Biochemist: The target is the putative pre-16S rRNA nuclease from Psittacicella.

Its sequence is: MAYYLGVDYGTGATGIAIGQDVTYTAQPLTGIPMSKGKVDHASFDKLVKEWQPAAIVVGLPRNQDNTFTHVSPKVYNFAKWVHKIFSIPVYFMDERNTTTSAKELIFAKYQYKGLQKHKVDAVSAALILQAYFDGEEYQTFDPQVSLEELE

The starting minibinder is: MTEDERKALELVEASGMTADEFREYARRRNREMLRRVRENGLGLARVKAEANHLIQLAQAVEILEERAQ

Folding the sequences together gives this model.
């Protein structure tokens, strides 16, 4: 059984999901605090040591015109850090088709029901990882490919 | 043996399900959980309990596949 971490790299918090390649099911796991637009490295290191994931699957945000958002460079730098420190593959999922509509629906229900934001972020991470398991297209992080070249 | 591994063994012993039946059941439960979260905004505690159960189902598949070797 190989584990996978799903990551929804947020602006205030990062959502984490867990899944595995036996049943190809993805579930919300937790949220991780962020400081100055970066995940808390100690918290993420603890998750990697606990689960020993075979890969990290992270959402790479894009505007409707296919350009990157202000968050996209932070996601790319996160992938670079993960690859350098843990030698784990990182896969980018396009959030526009699978997670954007779901996030909007969850966010509306979050505001209506008073649910905590970190629960929404962990659920969004599960939707990202489930899209990967369902065979949706992804890009592999390559340290020789710049963010501009991914556009 | 973890708690999830113990519960997985209990599922195998009690159910008579095949590995493929456990896979299909796990996928069906996961789709239903994600649908409910999208529609109802379920609490994280219930989602975590379902996540633990889905891990137990995956471990049940591994038990059965190891026995078939």
């Amino acid at each position: 059984m190989a584990y996978y971490l799903g990551v929804d790299y947020g602006t205030g918090a990062t959502g984490i999901a867990i899944g595995q390649d036996v049943t190809y099911t993805a579930q919300p796991l937790t949220g991780i605090p962020m400081s100055k637009g970066k995940v808390d490295h100690a918290s993420f290191d603890k998750l990697v040591k606990e689960w020993q994931p075979a890969a990290i699957v992270v959402g790479l945000p894009r505007n409707q015109d296919n350009t990157f958002t202000h968050v996209s460079p932070k996601v790319y730098n996160f992938a670079k850090w993960v690859h350098k420190i843990f030698s784990i593959p990182v896969y980018f999922m396009d959030e526009r088709n699978t997670t954007t509509s779901a996030k909007e629906l969850i966010f509306a229900k979050y505001q209506y029901k008073g649910l905590q934001k970190h629960k929404v972020d962990a659920v969004s991470a599960a939707l990202i990882l489930q899209a990967y398991f369902d065979g949706e297209e992804y890009q592999t992080f390559d340290p020789q490919v710049s963010l501009e070249e991914l556009e | 043996m973890t708690e999830d591994e113990r519960k997985a063994l209990e599922l195998v012993e009690a159910s008579g399900m095949t590995a493929d039946e456990f896979r299909e059941y796990a996928r069906r439960r996961n789709r239903e959980m994600l649908r409910r979260v999208r529609e109802n905004g379920l609490g994280l505690a219930r989602v975590k309990a379902e996540a633990n159960h889905l891990i137990q189902l995956a471990q049940a598949v591994e038990i059965l596949e190891e026995r078939a070797q």

Structural biologist: All structures and outcomes here are computed predictions, untested by experiment.

Biochemist: The binder's loop residues Asn40 and Gly41 only graze target Lys109. Suppose N40W and G41L were introduced. What would happen to binding?

Structural biologist: It is predicted to weaken sharply, with no reliable placement on the target. The loop may not accommodate these larger side chains, though neither can be blamed separately.

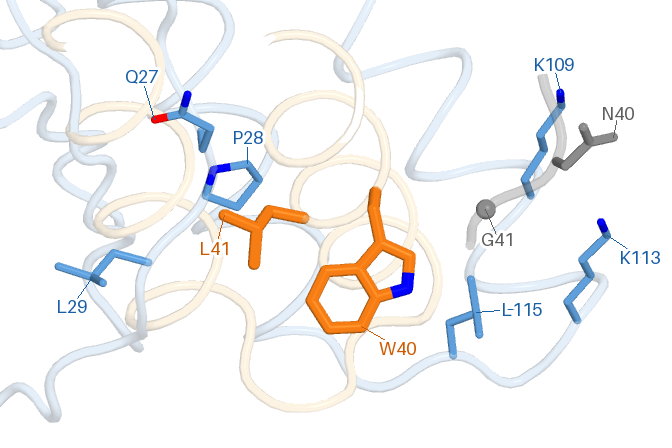
N40W and G41L overlaid on the earlier pose, with old side chains gray, new ones orange and target residues, including Lys109 and Lys113, blue. Dashes in these pictures mark polar contacts in a single prediction; the text counts only contacts that most of the models share.

Biochemist: Val47, in the binder's third helix, rests against target Pro28. Which direction does binding move with V47E?

Structural biologist: Nowhere much; the prediction stays flat. The glutamate only brushes target Pro28 and Lys119, forming no salt bridge, and binder Leu44 loses its packing against that lysine. The starting design remains the running best.

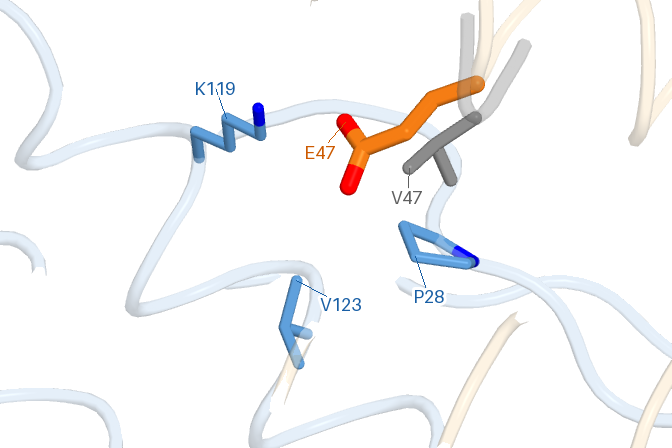
V47E beside target Pro28, Lys119 and Val123.

Biochemist: Binder Arg27, in the second helix, hydrogen-bonds to the backbone of target Thr23, while binder Lys48, in the third, skims target Leu29. Should the R27K and K48R candidate bind worse than the running best?

Structural biologist: No, it is predicted to bind about the same, and is not kept. Both positions stay positive but touch the target only lightly. The backbone bond and binder Leu44's packing disappear, suggesting neither is essential here.

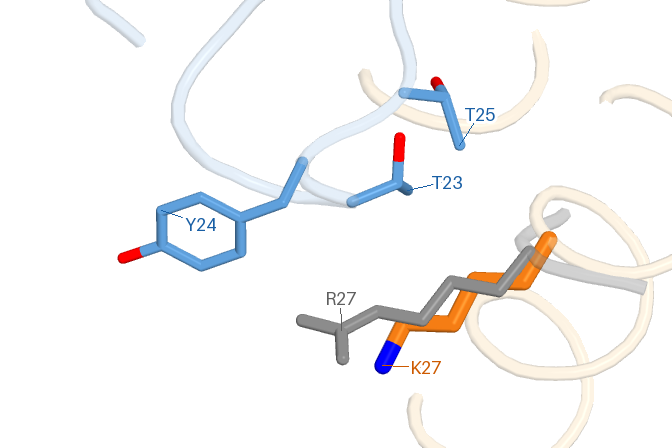
R27K beside target Thr23, Tyr24 and Thr25.

Biochemist: Is binding preserved, improved or reduced following G41I alone, at the loop glycine that grazes target Lys109?

Structural biologist: Greatly reduced, in the prediction, and no dependable complex emerges. Isoleucine branches close to the backbone and may restrict a loop shape that glycine allows.

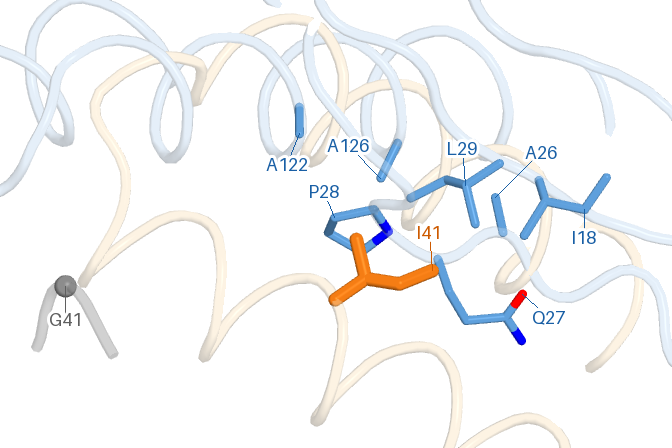
G41I overlaid on the earlier pose, with target Ala26, Gln27 and Pro28.

Biochemist: Leu34, in the binder's second helix, lies against target Leu127 and Gln130. Suppose someone swapped in L34Q, plus G41D in the loop. Would that be an upgrade?

Structural biologist: No, a predicted downgrade, with the binding position uncertain. A polar glutamine probably suits target Leu127 less well than leucine does, but the aspartate could also contribute.

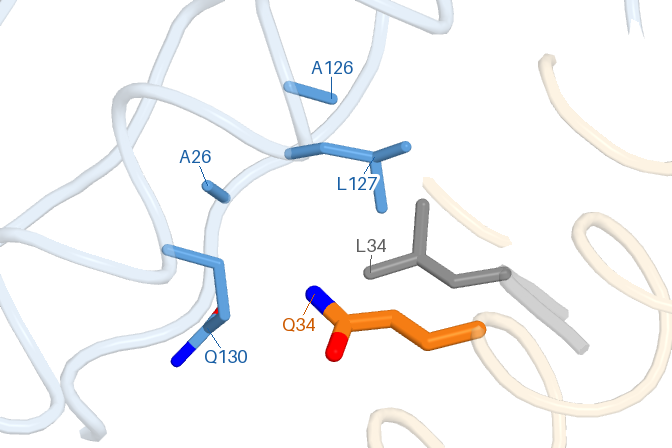
L34Q beside target Leu127 and Gln130.

Biochemist: Ile55, in the binder's third helix, contacts target Trp51. What would happen if I55R were introduced with the loop mutation G41M?

Structural biologist: Little change in predicted binding, so the starting design stays. Binder Met41 finds no steady partner, and Arg55 only skims target Gln27 and Trp51. New hydrogen bonds, from binder Arg27 to the target's Tyr24 backbone and binder Asn30 to target Gln27, may offset packing lost at target Met1 and Val22. Position 41 apparently can accept a flexible, unbranched side chain, at least in this pairing.

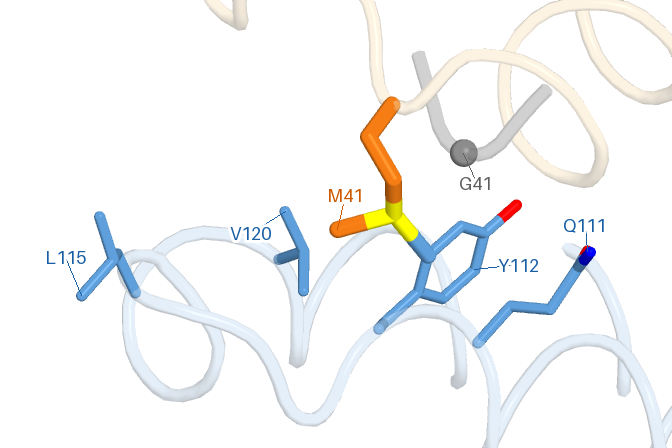
G41M with target Gln111, Tyr112 and Leu115.

Biochemist: Ala58, in the binder's third helix, nestles against target Met1, Gln20 and Val22. Which way does binding move with A58L plus L34H, which replaces the leucine against target Leu127?

Structural biologist: Downward, by prediction, without a trustworthy arrangement. Leucine may crowd the alanine's spot, or histidine may spoil the hydrophobic contact.

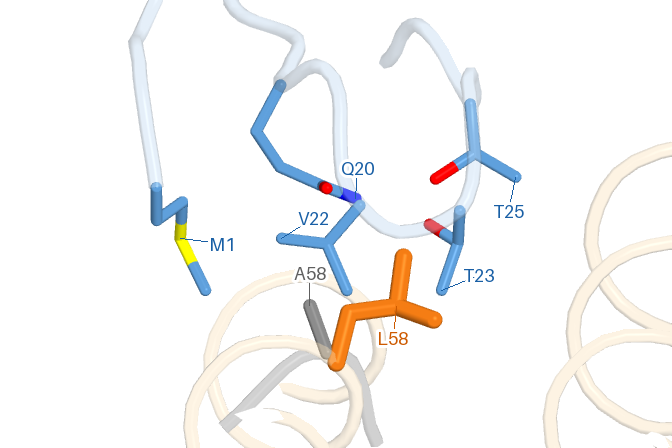
A58L overlaid on the earlier pose, with target Met1, Gln20 and Val22.

Biochemist: Met33, in the binder's second helix, lightly contacts target Ala26, Gln27 and Pro28. Should M33Q, with A58V at that same alanine, bind worse than the running best?

Structural biologist: Yes, worse binding is expected, and the fit is unresolved. Even valine may be too large there, although the more polar residue at 33 is another possible cause.

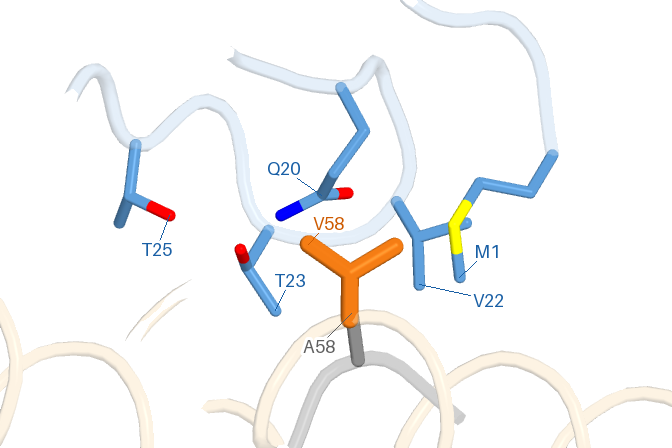
A58V overlaid on the earlier pose, with target Met1, Gln20 and Val22.

Biochemist: Binder Asn30, in the second helix, contacts target Thr25 and hydrogen-bonds to Gln130. Binder Glu62, in the third, lies against target Met1 and Val22 and bonds to the Met1 backbone. Is binding preserved, improved or reduced following N30L and E62D?

Structural biologist: Reduced, in the prediction, with no clear docking. Leucine's side chain cannot hydrogen-bond and aspartate has less reach than glutamate, so either could be responsible.

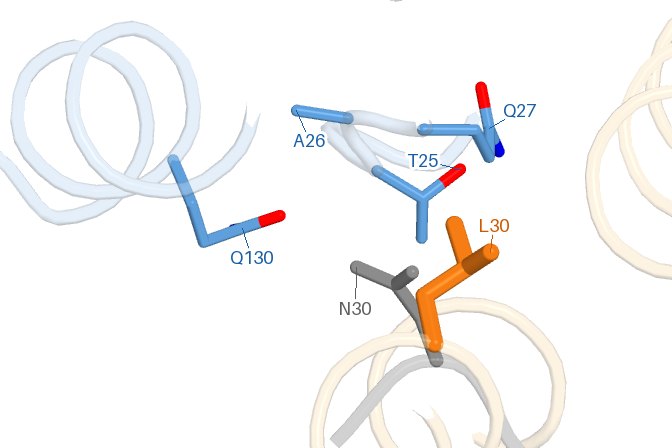
N30L overlaid on the earlier pose, with target Thr25 and Gln130.

Biochemist: Leu54, in the binder's third helix, leans on target Gln27. Would swapping in L54N, with A58H a turn further along, be an upgrade?

Structural biologist: No, a computed downgrade, and the binder has no settled position. Asparagine gives up nonpolar surface and favors a helix less than leucine, while the histidine ring may not fit where alanine did. Their effects cannot be separated.

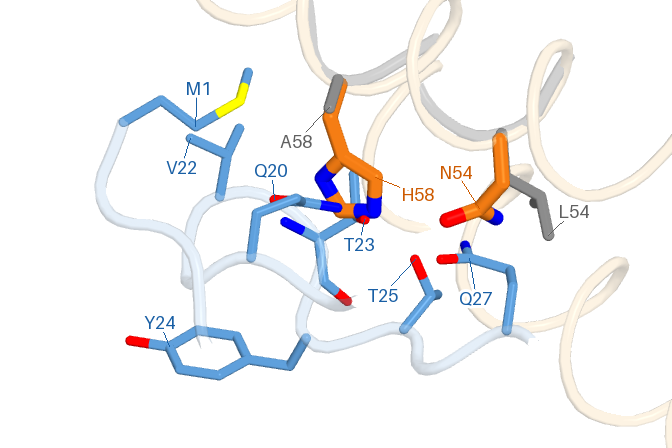
A58H and L54N overlaid on the earlier pose, with target Met1, Gln20, Val22 and Gln27.

Biochemist: Val61, in the binder's third helix, meets target Val22, as its neighbor Glu62 does. Suppose V61S and E62D were introduced. What would happen?

Structural biologist: Binding is expected to weaken, leaving the contacts uncertain. Both mutations plausibly strip nonpolar surface from around target Val22.

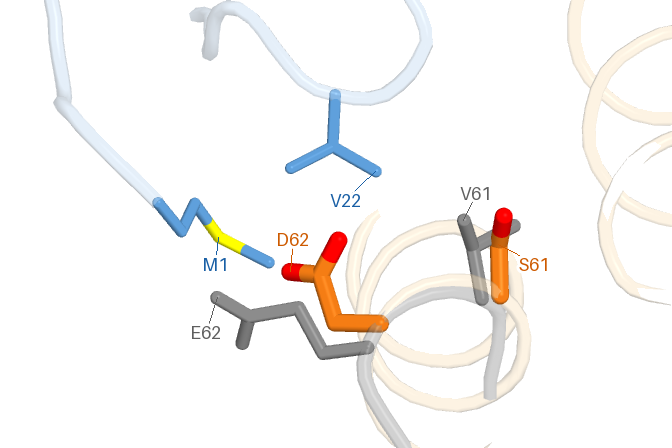
E62D and V61S overlaid on the earlier pose, with target Met1 and Val22.

Biochemist: Val37, in the binder's second helix, sits against target Val123, and binder Asn40 brushes target Lys109 from the loop. Which direction does binding move with V37L and N40G?

Structural biologist: Upward, in the prediction, and this candidate becomes the running best. Leu37 spans target Pro28 and Val123 and makes a backbone hydrogen bond to target Tyr110, while the Gly40 backbone bonds to target Lys113. Further off, binder Arg38 settles against target Leu127, and binder Arg27 gains a salt bridge to target Asp134 and a bond to the target's Tyr24 backbone. Leucine's extra reach and glycine's flexibility may both help the binder seat itself, but neither is isolated.

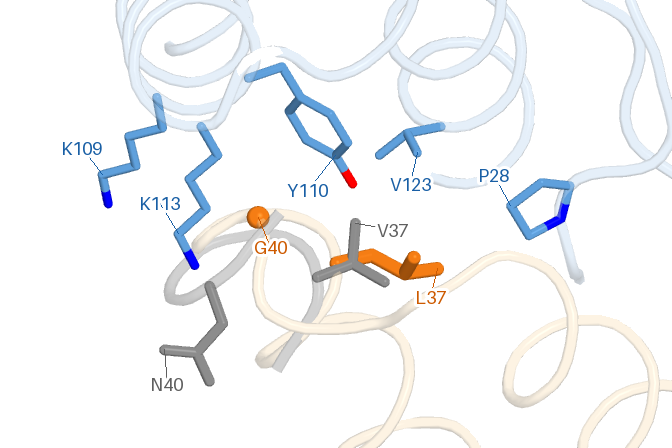
V37L and N40G beside target Pro28, Tyr110, Lys113 and Val123.

Biochemist: With those two carried forward, binder Asn30 still touches target Thr25 and bonds to target Gln130. Should the N30S candidate bind worse than the running best?

Structural biologist: Yes, it is predicted to be worse. Serine keeps the Thr25 contact but loses the Gln130 bond, probably because it is too short. The new interactions of binder Arg27 and Gly40 vanish too. Being polar does not seem to be enough at this position.

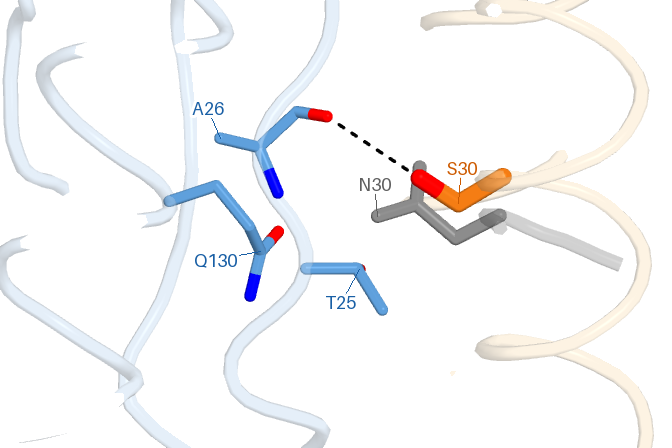
N30S beside target Thr25, Ala26 and Gln130.

Biochemist: Binder Ala58 now rests on target Gln20 and Val22, and binder Glu62 keeps its contacts with target Met1 and Val22. Is binding preserved, improved or reduced following A58L and E62D?

Structural biologist: Sharply reduced, as modelled, with no credible placement. Each mutation has already appeared in a weaker candidate with a different partner. Crowding at 58 and lost reach at 62 are both plausible, though neither appears alone.

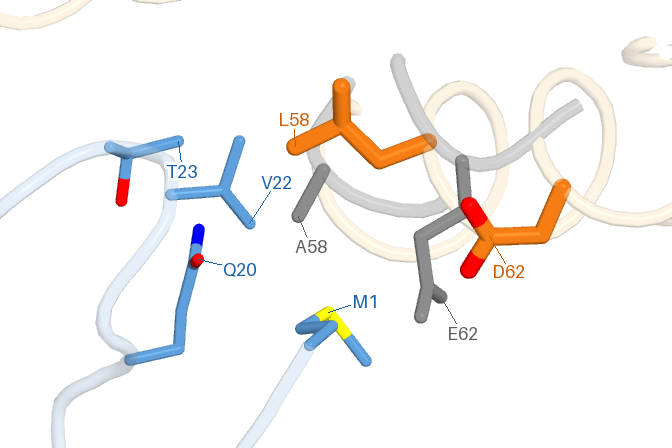
A58L and E62D beside target Met1, Gln20, Val22 and Thr23.

Biochemist: Suppose someone swapped in only L34V, at the second-helix leucine that covers target Leu127 and Gln130. Would that be an upgrade?

Structural biologist: No, a large predicted downgrade, and the complex is no longer well defined. Valine is still hydrophobic, but it is shorter and less comfortable in a helix. Together with the glutamine and histidine candidates, this suggests the site needs leucine's shape as well as its nonpolar character.

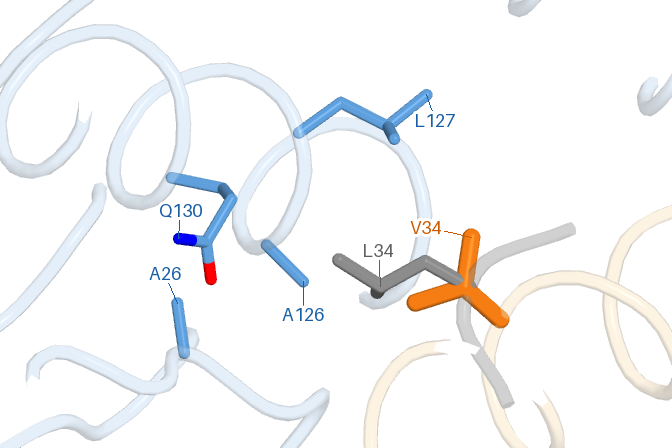
L34V beside target Ala26, Ala126, Leu127 and Gln130.

Biochemist: Binder Leu37 bridges target Pro28 and Val123, and binder Glu62 bonds to the target's Met1 backbone. What would happen if L37M and E62R were introduced?

Structural biologist: Predicted binding weakens. Met37 retains only target Val123, and Arg62 touches target Met1 but loses the backbone bond and the Val22 contact. Binder Leu42 gains a backbone bond to target Tyr110, and binder Leu44 meets target Tyr110 and Leu115, but these apparently do not make up for the losses.

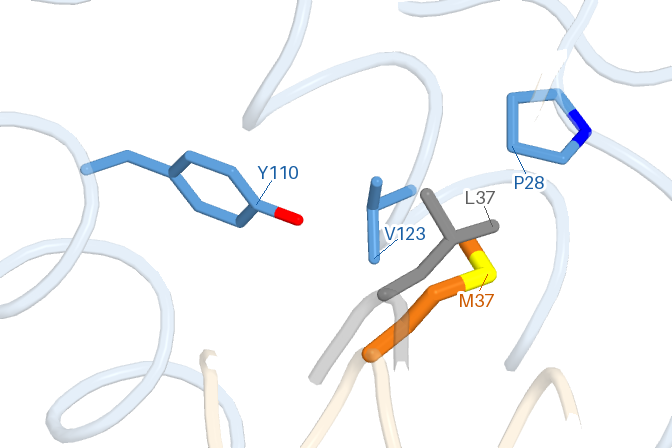
L37M beside target Pro28, Tyr110 and Val123.

Biochemist: In the running best, the third helix's Val47 only grazes target Pro28. Which direction does binding move with V47E on this background?

Structural biologist: Strongly upward, by prediction, making this the running best. Glu47 forms a salt bridge with target Lys119. The backbone bond to target Lys113 passes from binder Gly40 to Glu39, and binder Leu44 no longer packs against Lys119. The same mutation is neutral in the starting design, so V37L and N40G may position the binder so that the opposite charges can pair. A mutation's value can depend on what is already present.

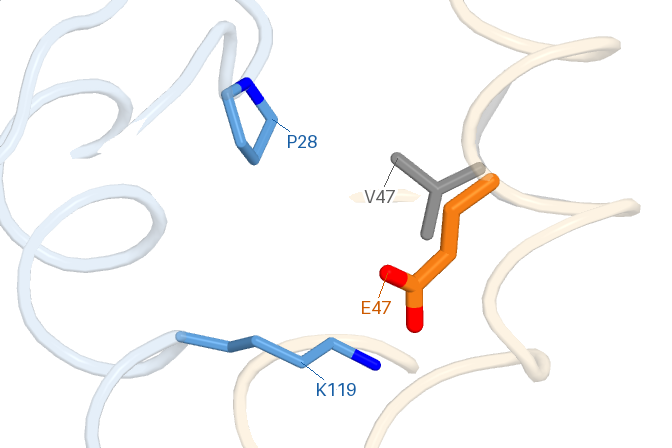
V47E beside target Pro28 and Lys119.

Biochemist: With Glu47 retained, binder Asn30 lies against target Thr25 and bonds to the target's Ala26 backbone. Should N30T bind worse than the running best?

Structural biologist: Yes, far worse in the prediction, with no dependable docking. Threonine, like serine, holds its polar group closer to the backbone than asparagine does, and its branching may also strain the helix. The amide's reach and hydrogen bonding probably both matter.

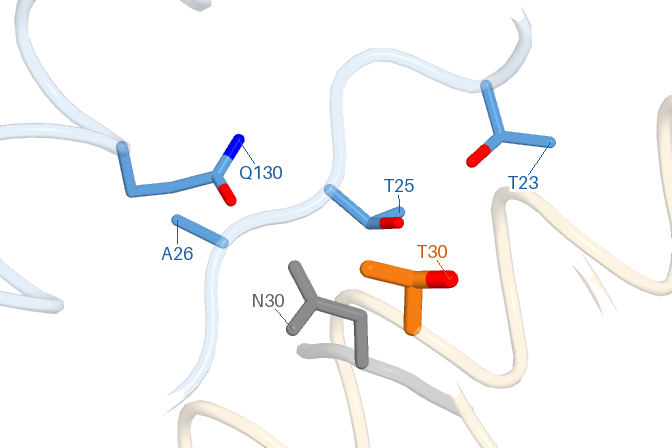
N30T overlaid on the earlier pose, with target Thr23, Thr25, Ala26 and Gln130.

Biochemist: Phe22, in the binder's second helix, has no lasting contact with the target, while Leu54, in the third, rests on target Gln27. Is binding preserved, improved or reduced following F22M and L54A?

Structural biologist: Improved, as computed, and both are kept. Met22 still has no steady target partner, and Ala54 still meets Gln27. Binder Asn30 adds hydrogen bonds to target Gln27 and Gln130, and binder Gln59 reaches target Met1, although binder Ala51 loses its backbone bond to Gln27. The smaller alanine may let Gln27 turn toward Asn30, but methionine could also be adjusting the binder's own packing.

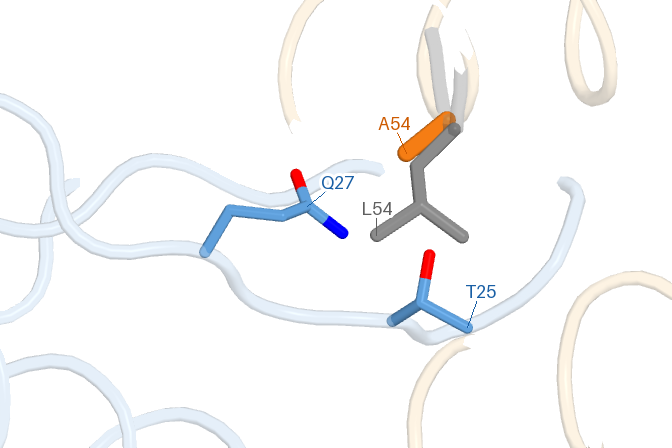
L54A beside target Thr25 and Gln27.

Biochemist: Which design is the best overall?

Structural biologist: That last candidate, carrying F22M, V37L, N40G, V47E and L54A. It is predicted to bind far better than the start, with a confidently modelled interface.

Its sequence is: MTEDERKALELVEASGMTADEMREYARRRNREMLRRLREGGLGLAREKAEANHAIQLAQAVEILEERAQ

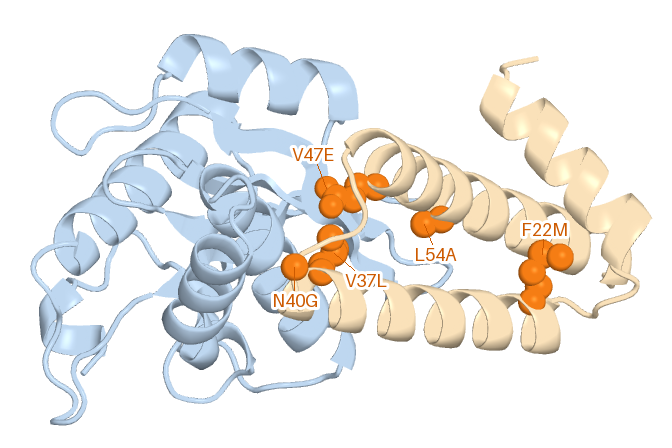
The whole final complex, with the target pale blue, the binder pale orange and side chains that differ from the start as orange spheres.

Biochemist: What does this target want from a binder?

Structural biologist: On the binder's second helix, the predictions favor leucines at 34 and 37 to cover the nonpolar surface of target Leu127, Val123 and Pro28. They also favor asparagine at 30, bonding to the target's Ala26 backbone, Gln27 and Gln130. The following loop does well with glycines at 40 and 41.

On the third helix, they favor glutamate at 47 opposite target Lys119, once Leu37 and Gly40 are in place. Alanine suits 54, at least alongside Met22, and binder Ala58, Val61 and Glu62 fit around target Met1 and Val22.

They argue against serine or threonine at 30, valine at 34 and isoleucine at 41. Less directly, since the evidence comes from paired mutations, they also discourage polar residues at 34 or 61, side chains larger than alanine at 58, and replacing the glutamate at 62.